A nanobody against a FaeA/PapI family regulator from Escherichia coli

The starting design is a nanobody of 125 residues that lies along the N-terminal helix of its target, a transcriptional regulator of the FaeA/PapI family. All structures and binding outcomes described here come from computation, and none has been measured.

Target sequence: MKDVYNEIIIFISCQKNERKVEFLRKREIADAIGLTIYQTRSCLEALCSLGIVEKINTGKRISGVWGLR

Starting nanobody sequence: QVQLVESGGGVVQTGDSLMLSCTVSGHTSNIIYMGWFRQTPRKQREFVAAILSRSGVEIYGNSVKGRFTVSRDNAKNMVYLRMNSLKPEDTAVYFCAVAIPILSGAVTLNDPDYWGQGTQVTVSS

Residues are numbered sequentially along each chain, without an antibody numbering scheme. In the nanobody's CDR1, Ile32 rests against target Asp3, Asn6 and Glu7, and Tyr33 against target Ile10. CDR2 wraps around target Glu7: Leu52 lies beside it, the backbones of Ser53, Arg54 and Ser55 hydrogen-bond to it, and Arg54 adds a salt bridge. In CDR3, Ala106, Val107 and Leu109 meet target Ile9, Ile10 and Cys14, respectively. Framework residues Phe47 and Asn62 reach target Glu18.

Each trial makes a mutation in the incumbent, the best design so far, and is compared with it. A mutation is carried forward only if the variant comes out ahead.

In trial 1, Ile32Phe is predicted to come out far behind the incumbent. The CDR1 isoleucine fits against target Asp3, Asn6 and Glu7, whereas the phenylalanine variant cannot be placed reliably on the target. A rigid aromatic ring is probably too bulky for a site so close to the helix.

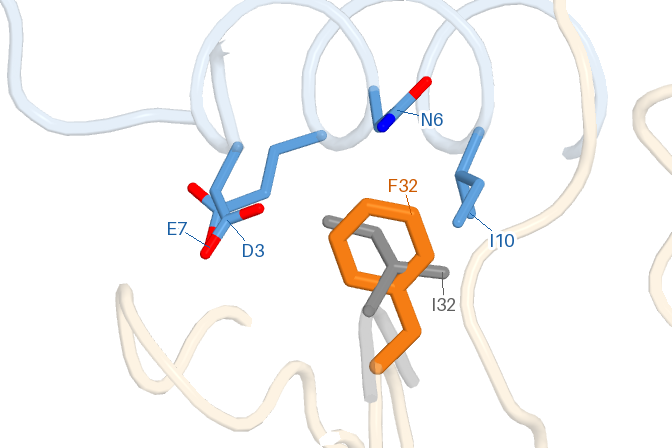
Ile32Phe near target Asp3, Asn6, Glu7 and Ile10, with the old side chain in gray, the new one in orange and target residues in blue. Only one of the repeated predictions is pictured each time, with dashes for its possible hydrogen bonds; some don't hold up in repeat predictions, and the text doesn't count them.

In trial 2, Leu52Asn is expected to weaken binding greatly. The CDR2 leucine touches target Glu7 and Ile10, and with asparagine no dependable binding arrangement emerges. The two side chains are similar in size, which suggests that a polar amide is a poor substitute for hydrocarbon here.

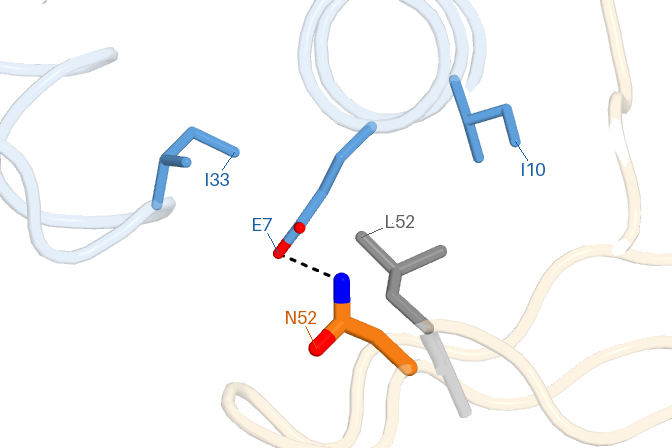
Leu52Asn with target Glu7, Ile10 and Ile33.

In trial 3, predicted binding with Pro101Ile worsens. The CDR3 proline only grazes target Asn6, and isoleucine makes no consistent contact, although nanobody Ile32 gains one with target Ile10. These small changes hardly explain the loss. Proline restricts the backbone, so it may serve mainly to shape the loop.

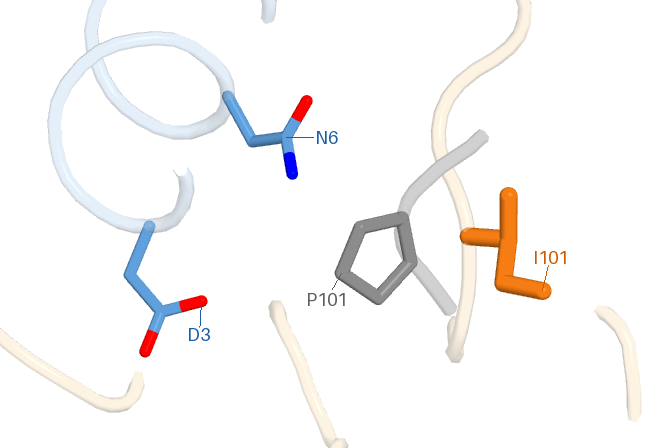
Pro101Ile with target Asp3 and Asn6.

In trial 4, Arg54Leu is thought to leave the nanobody less able to bind. Leucine keeps the contacts of this CDR2 position with target Asp3, Val4 and Glu7, including the backbone hydrogen bond to Glu7. It loses the salt bridge to Glu7 and a hydrogen bond to the backbone of target Ile33. It seems to replace the arginine's hydrocarbon stem but not its polar tip.

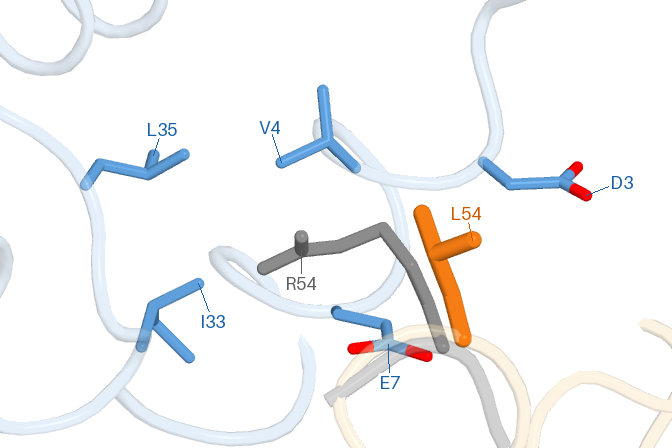
Arg54Leu with target Asp3, Val4, Glu7, Ile33 and Leu35.

In trial 5, with Arg54Ile, the modelled hold on the target loosens sharply. Unlike its isomer leucine, isoleucine yields no trustworthy model of the complex. It branches right beside the backbone, which may disturb the stretch of CDR2 that hydrogen-bonds to target Glu7.

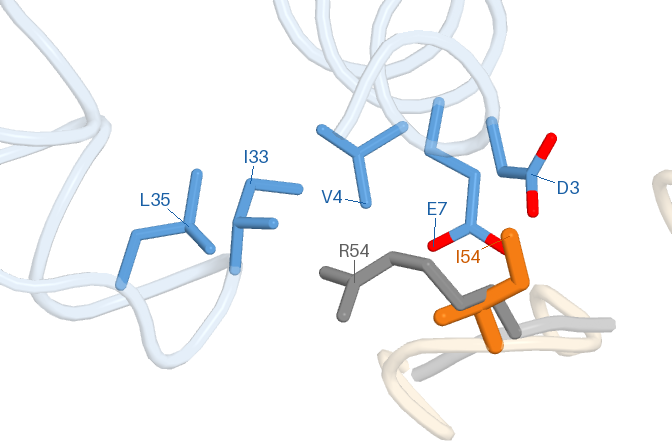
Arg54Ile with target Asp3, Val4, Glu7, Ile33 and Leu35.

In trial 6, Leu109Val is predicted to fall behind the incumbent. The CDR3 leucine reaches target Cys14, while the shorter valine merely brushes target Ile10, Ser13 and Asn17. Nanobody Ile32 gains contact with target Ile10, but Ser53 loses its backbone hydrogen bond to target Glu7. Valine appears to fill the space less well, and the effect spreads to other loops.

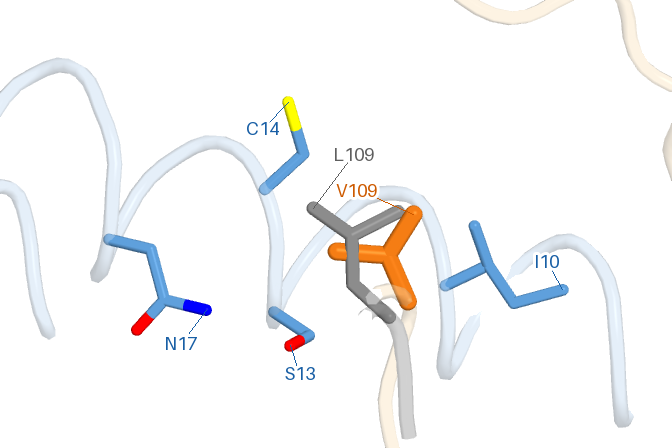
Leu109Val with target Ile10, Ser13, Cys14 and Asn17.

In trial 7, Arg54Asn is expected to weaken binding severely. The arginine's contacts around target Asp3, Val4 and Glu7 give way to an uncertain placement of the whole nanobody. Asparagine can form hydrogen bonds, but it probably lacks both the reach and the nonpolar surface that this position uses.

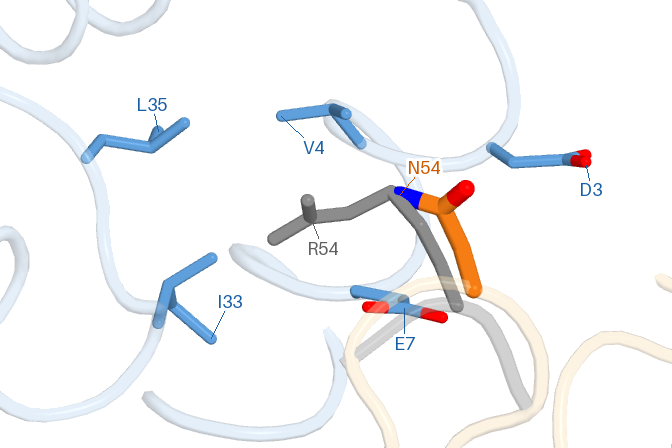
Arg54Asn with target Asp3, Val4, Glu7, Ile33 and Leu35.

In trial 8, computed binding with Leu109Trp worsens. Tryptophan keeps the leucine's contact with target Cys14 and spreads over target Ile10, Ser13, Asn17 and Glu18, while nanobody Val107 loses touch with target Ile10. The large ring may displace its neighbor and cover polar groups without compensating them. A wider footprint need not be a better fit.

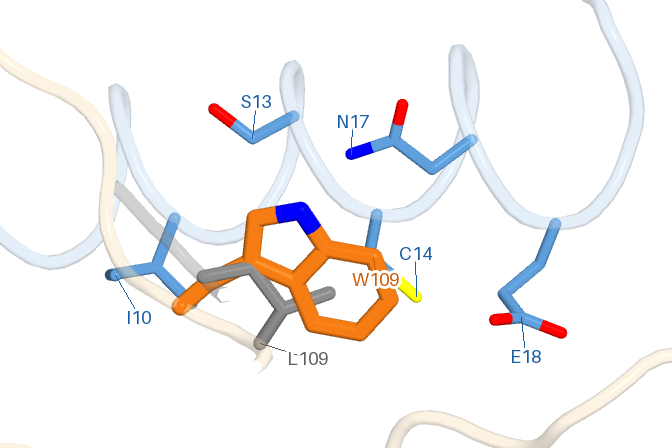
Leu109Trp with target Ile10, Ser13, Cys14, Asn17 and Glu18.

In trial 9, Val57Leu is predicted to leave the nanobody better able to bind. The CDR2 valine touches target Ile33. Leucine, one carbon longer, instead reaches target Phe11 and Ala32, and nanobody Ser55 takes up contact with target Ile33. Fuller coverage of this hydrophobic patch is the likely benefit, and it comes even though Arg54 loses its salt bridge to target Glu7. The Val57Leu variant becomes the incumbent.

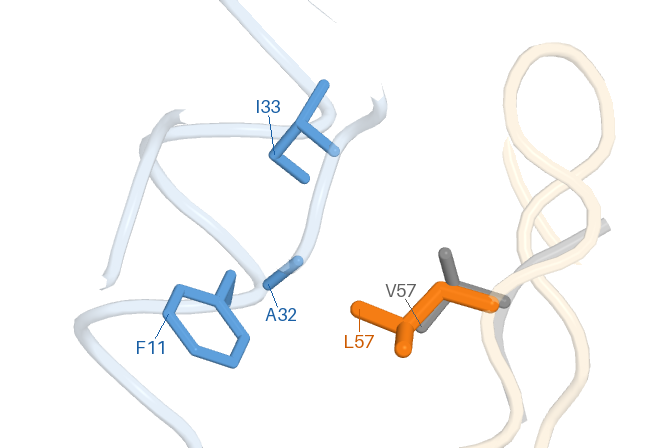
Val57Leu with target Phe11, Ala32 and Ile33.

In trial 10, with Leu52Arg, the predicted grip on the target loosens greatly. In the incumbent the leucine lies against target Glu7, so a positive charge might seem a natural partner. Yet the variant finds no convincing position on the target. A long, charged side chain probably cannot be accommodated where CDR2 already surrounds the glutamate.

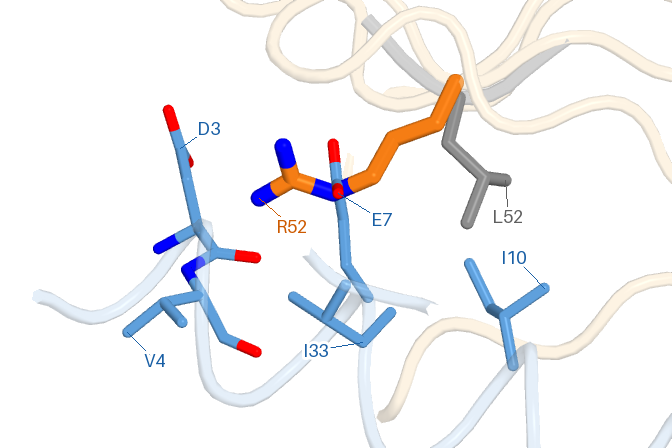
Leu52Arg, superimposed on the incumbent's pose, with target Asp3, Val4, Glu7, Ile10 and Ile33.

In trial 11, Arg54Met should, by the calculation, come out behind the incumbent. Methionine reproduces the arginine's present contacts, lying against target Asp3, Val4 and Glu7 and keeping the backbone hydrogen bond to Glu7. The contacts therefore do not explain the loss. Every replacement tried here removes a positive charge near two acidic target residues, so a general electrostatic attraction may matter even without a salt bridge.

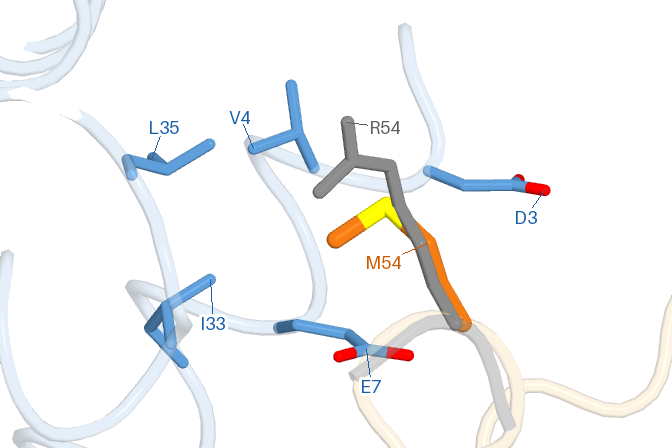
Arg54Met with target Asp3, Val4, Glu7, Ile33 and Leu35.

In trial 12, Leu52Phe is expected to weaken binding greatly. Phenylalanine touches target Ile10 as well as Glu7, and nanobody Arg54 forms its salt bridge to Glu7 and its hydrogen bond to the backbone of target Ile33. However, Ser53 and Arg54 both lose their backbone hydrogen bonds to Glu7, and Arg54 no longer lies snugly against it. The ring seems to pry the loop away, a cost that the salt bridge does not repay.

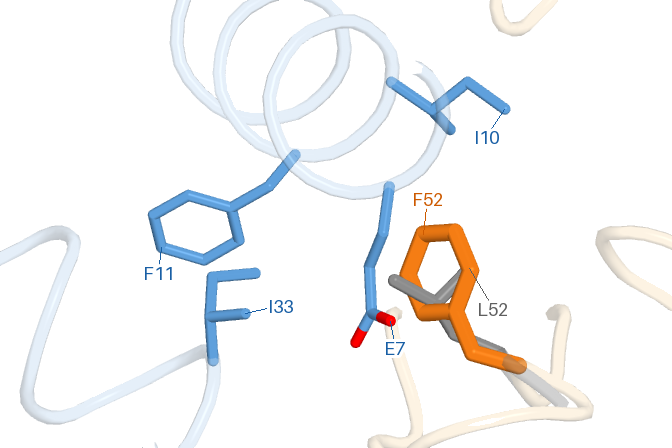
Leu52Phe with target Glu7, Ile10, Phe11 and Ile33.

In trial 13, modelled binding with Tyr33Thr worsens markedly. The CDR1 tyrosine covers target Ile10, which the small threonine scarcely reaches. Elsewhere, nanobody Asn62 gains a hydrogen bond to the backbone of target Glu18, and Leu103 meets target Lys2. These gains at the edges apparently cannot make up for lost hydrophobic contact at the center.

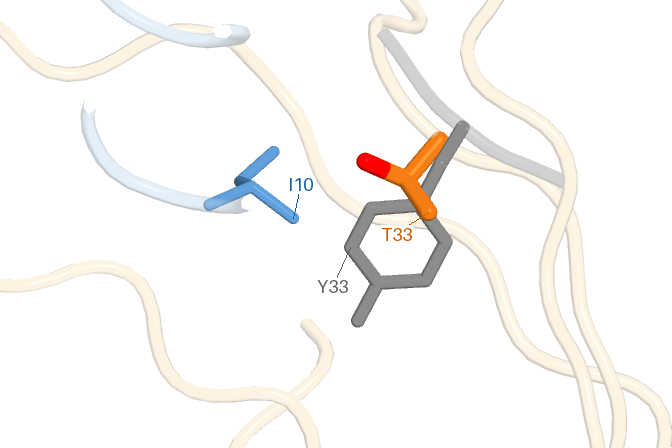
Tyr33Thr with target Ile10.

In trial 14, Ala106Phe is thought to make the nanobody better able to bind. The CDR3 alanine touches only target Ile9, whereas phenylalanine extends to target Tyr5 and Ile52 as well. Nanobody Asn62 also settles against target Glu18, and Leu109 against target Ser13. The ring probably succeeds because it covers an open nonpolar surface that a methyl group leaves unused. Ala106Phe joins Val57Leu in the incumbent.

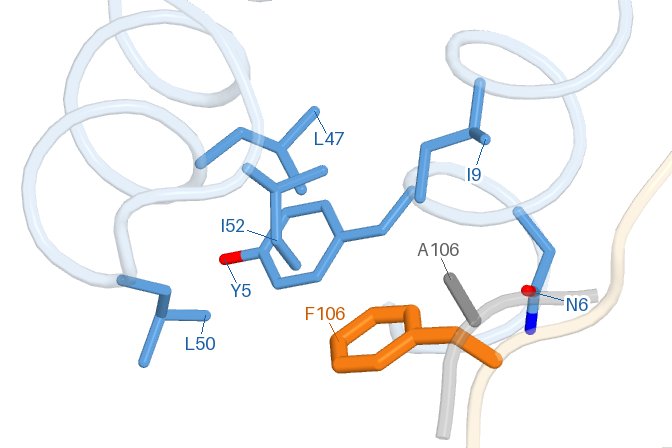
Ala106Phe with target Tyr5, Asn6, Ile9, Leu47, Leu50 and Ile52.

In trial 15, with Ser53Arg, the computed hold on the target loosens. This CDR2 position trades its backbone hydrogen bond to target Glu7 for a salt bridge to target Asp3. Nanobody Arg54 gains its polar links to target Glu7 and Ile33, and the backbone of Leu103 bonds to target Lys2. Meanwhile Leu57 parts from target Ala32, and Phe47 and Asn62 lose their close fit against target Glu18. The nanobody seems to shift toward the start of the helix, giving up more than it gains.

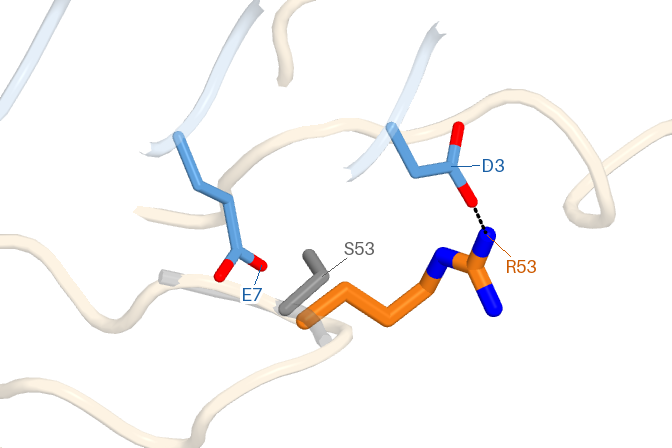
Ser53Arg with target Asp3 and Glu7.

In trial 16, Leu109Ile is predicted to trail the incumbent. The leucine now spans target Ile10, Ser13 and Cys14, but isoleucine keeps only Ile10, and nanobody Asn62 again eases away from target Glu18. Since a smaller residue, a larger one and an isomer all fare worse, this position appears sensitive to shape as well as size.

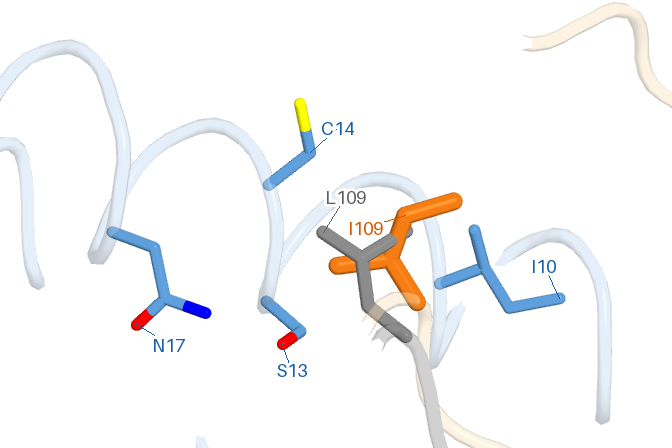
Leu109Ile with target Ile10, Ser13, Cys14 and Asn17.

In trial 17, Asp113Ser is expected to improve binding. Neither side chain at this CDR3 position makes lasting contact with the target. The backbone of nanobody Ile102 gains a hydrogen bond to target Lys2, while Phe47 loses contact with target Glu18 and Val107 no longer nestles against target Asn6 and Ile10. These changes give no clear explanation. Removing the negative charge may alter the loop's conformation or reduce repulsion from the acidic face of the helix. The mutation is carried forward.

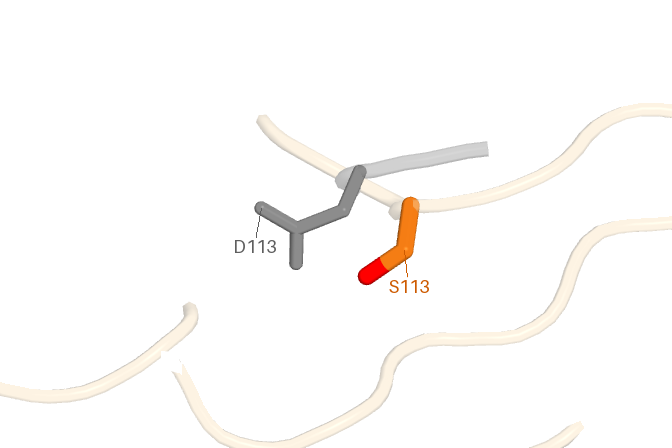
Asp113Ser, with no target residue near enough to be drawn.

The best design overall is Val57Leu + Ala106Phe + Asp113Ser. It is predicted to bind far better than the starting nanobody, and its interface is modelled with confidence.

Final nanobody sequence: QVQLVESGGGVVQTGDSLMLSCTVSGHTSNIIYMGWFRQTPRKQREFVAAILSRSGLEIYGNSVKGRFTVSRDNAKNMVYLRMNSLKPEDTAVYFCAVAIPILSGFVTLNDPSYWGQGTQVTVSS

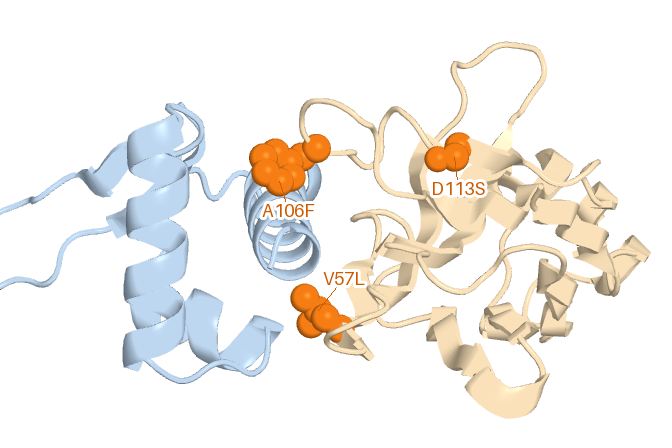
The whole final complex, with the target in pale blue, the nanobody in pale orange and the side chains that differ from the start as orange spheres.

For this target, the predictions favor a binder that holds Glu7 through backbone hydrogen bonds from CDR2 and covers the nonpolar surfaces on either side of the helix. At the center of the nanobody's interface, they favor the aliphatic Ile32 and Leu52, the small Ser53, the long and positive Arg54, and the ring of Tyr33 over target Ile10. At the flanks, there is room for larger hydrophobic residues: Leu57 against target Phe11 and Ala32, and Phe106 against target Tyr5, Ile9 and Ile52. In the rest of CDR3, the preferences are proline at 101, leucine at 109 and, for less certain reasons, serine over aspartate at 113.

The predictions argue against aromatic bulk at nanobody positions 32, 52 and 109, polar or charged residues at 52, a small residue at 33, and uncharged replacements at 54, especially short or beta-branched ones. They also argue against gaining a salt bridge at the expense of the backbone hydrogen bonds to target Glu7.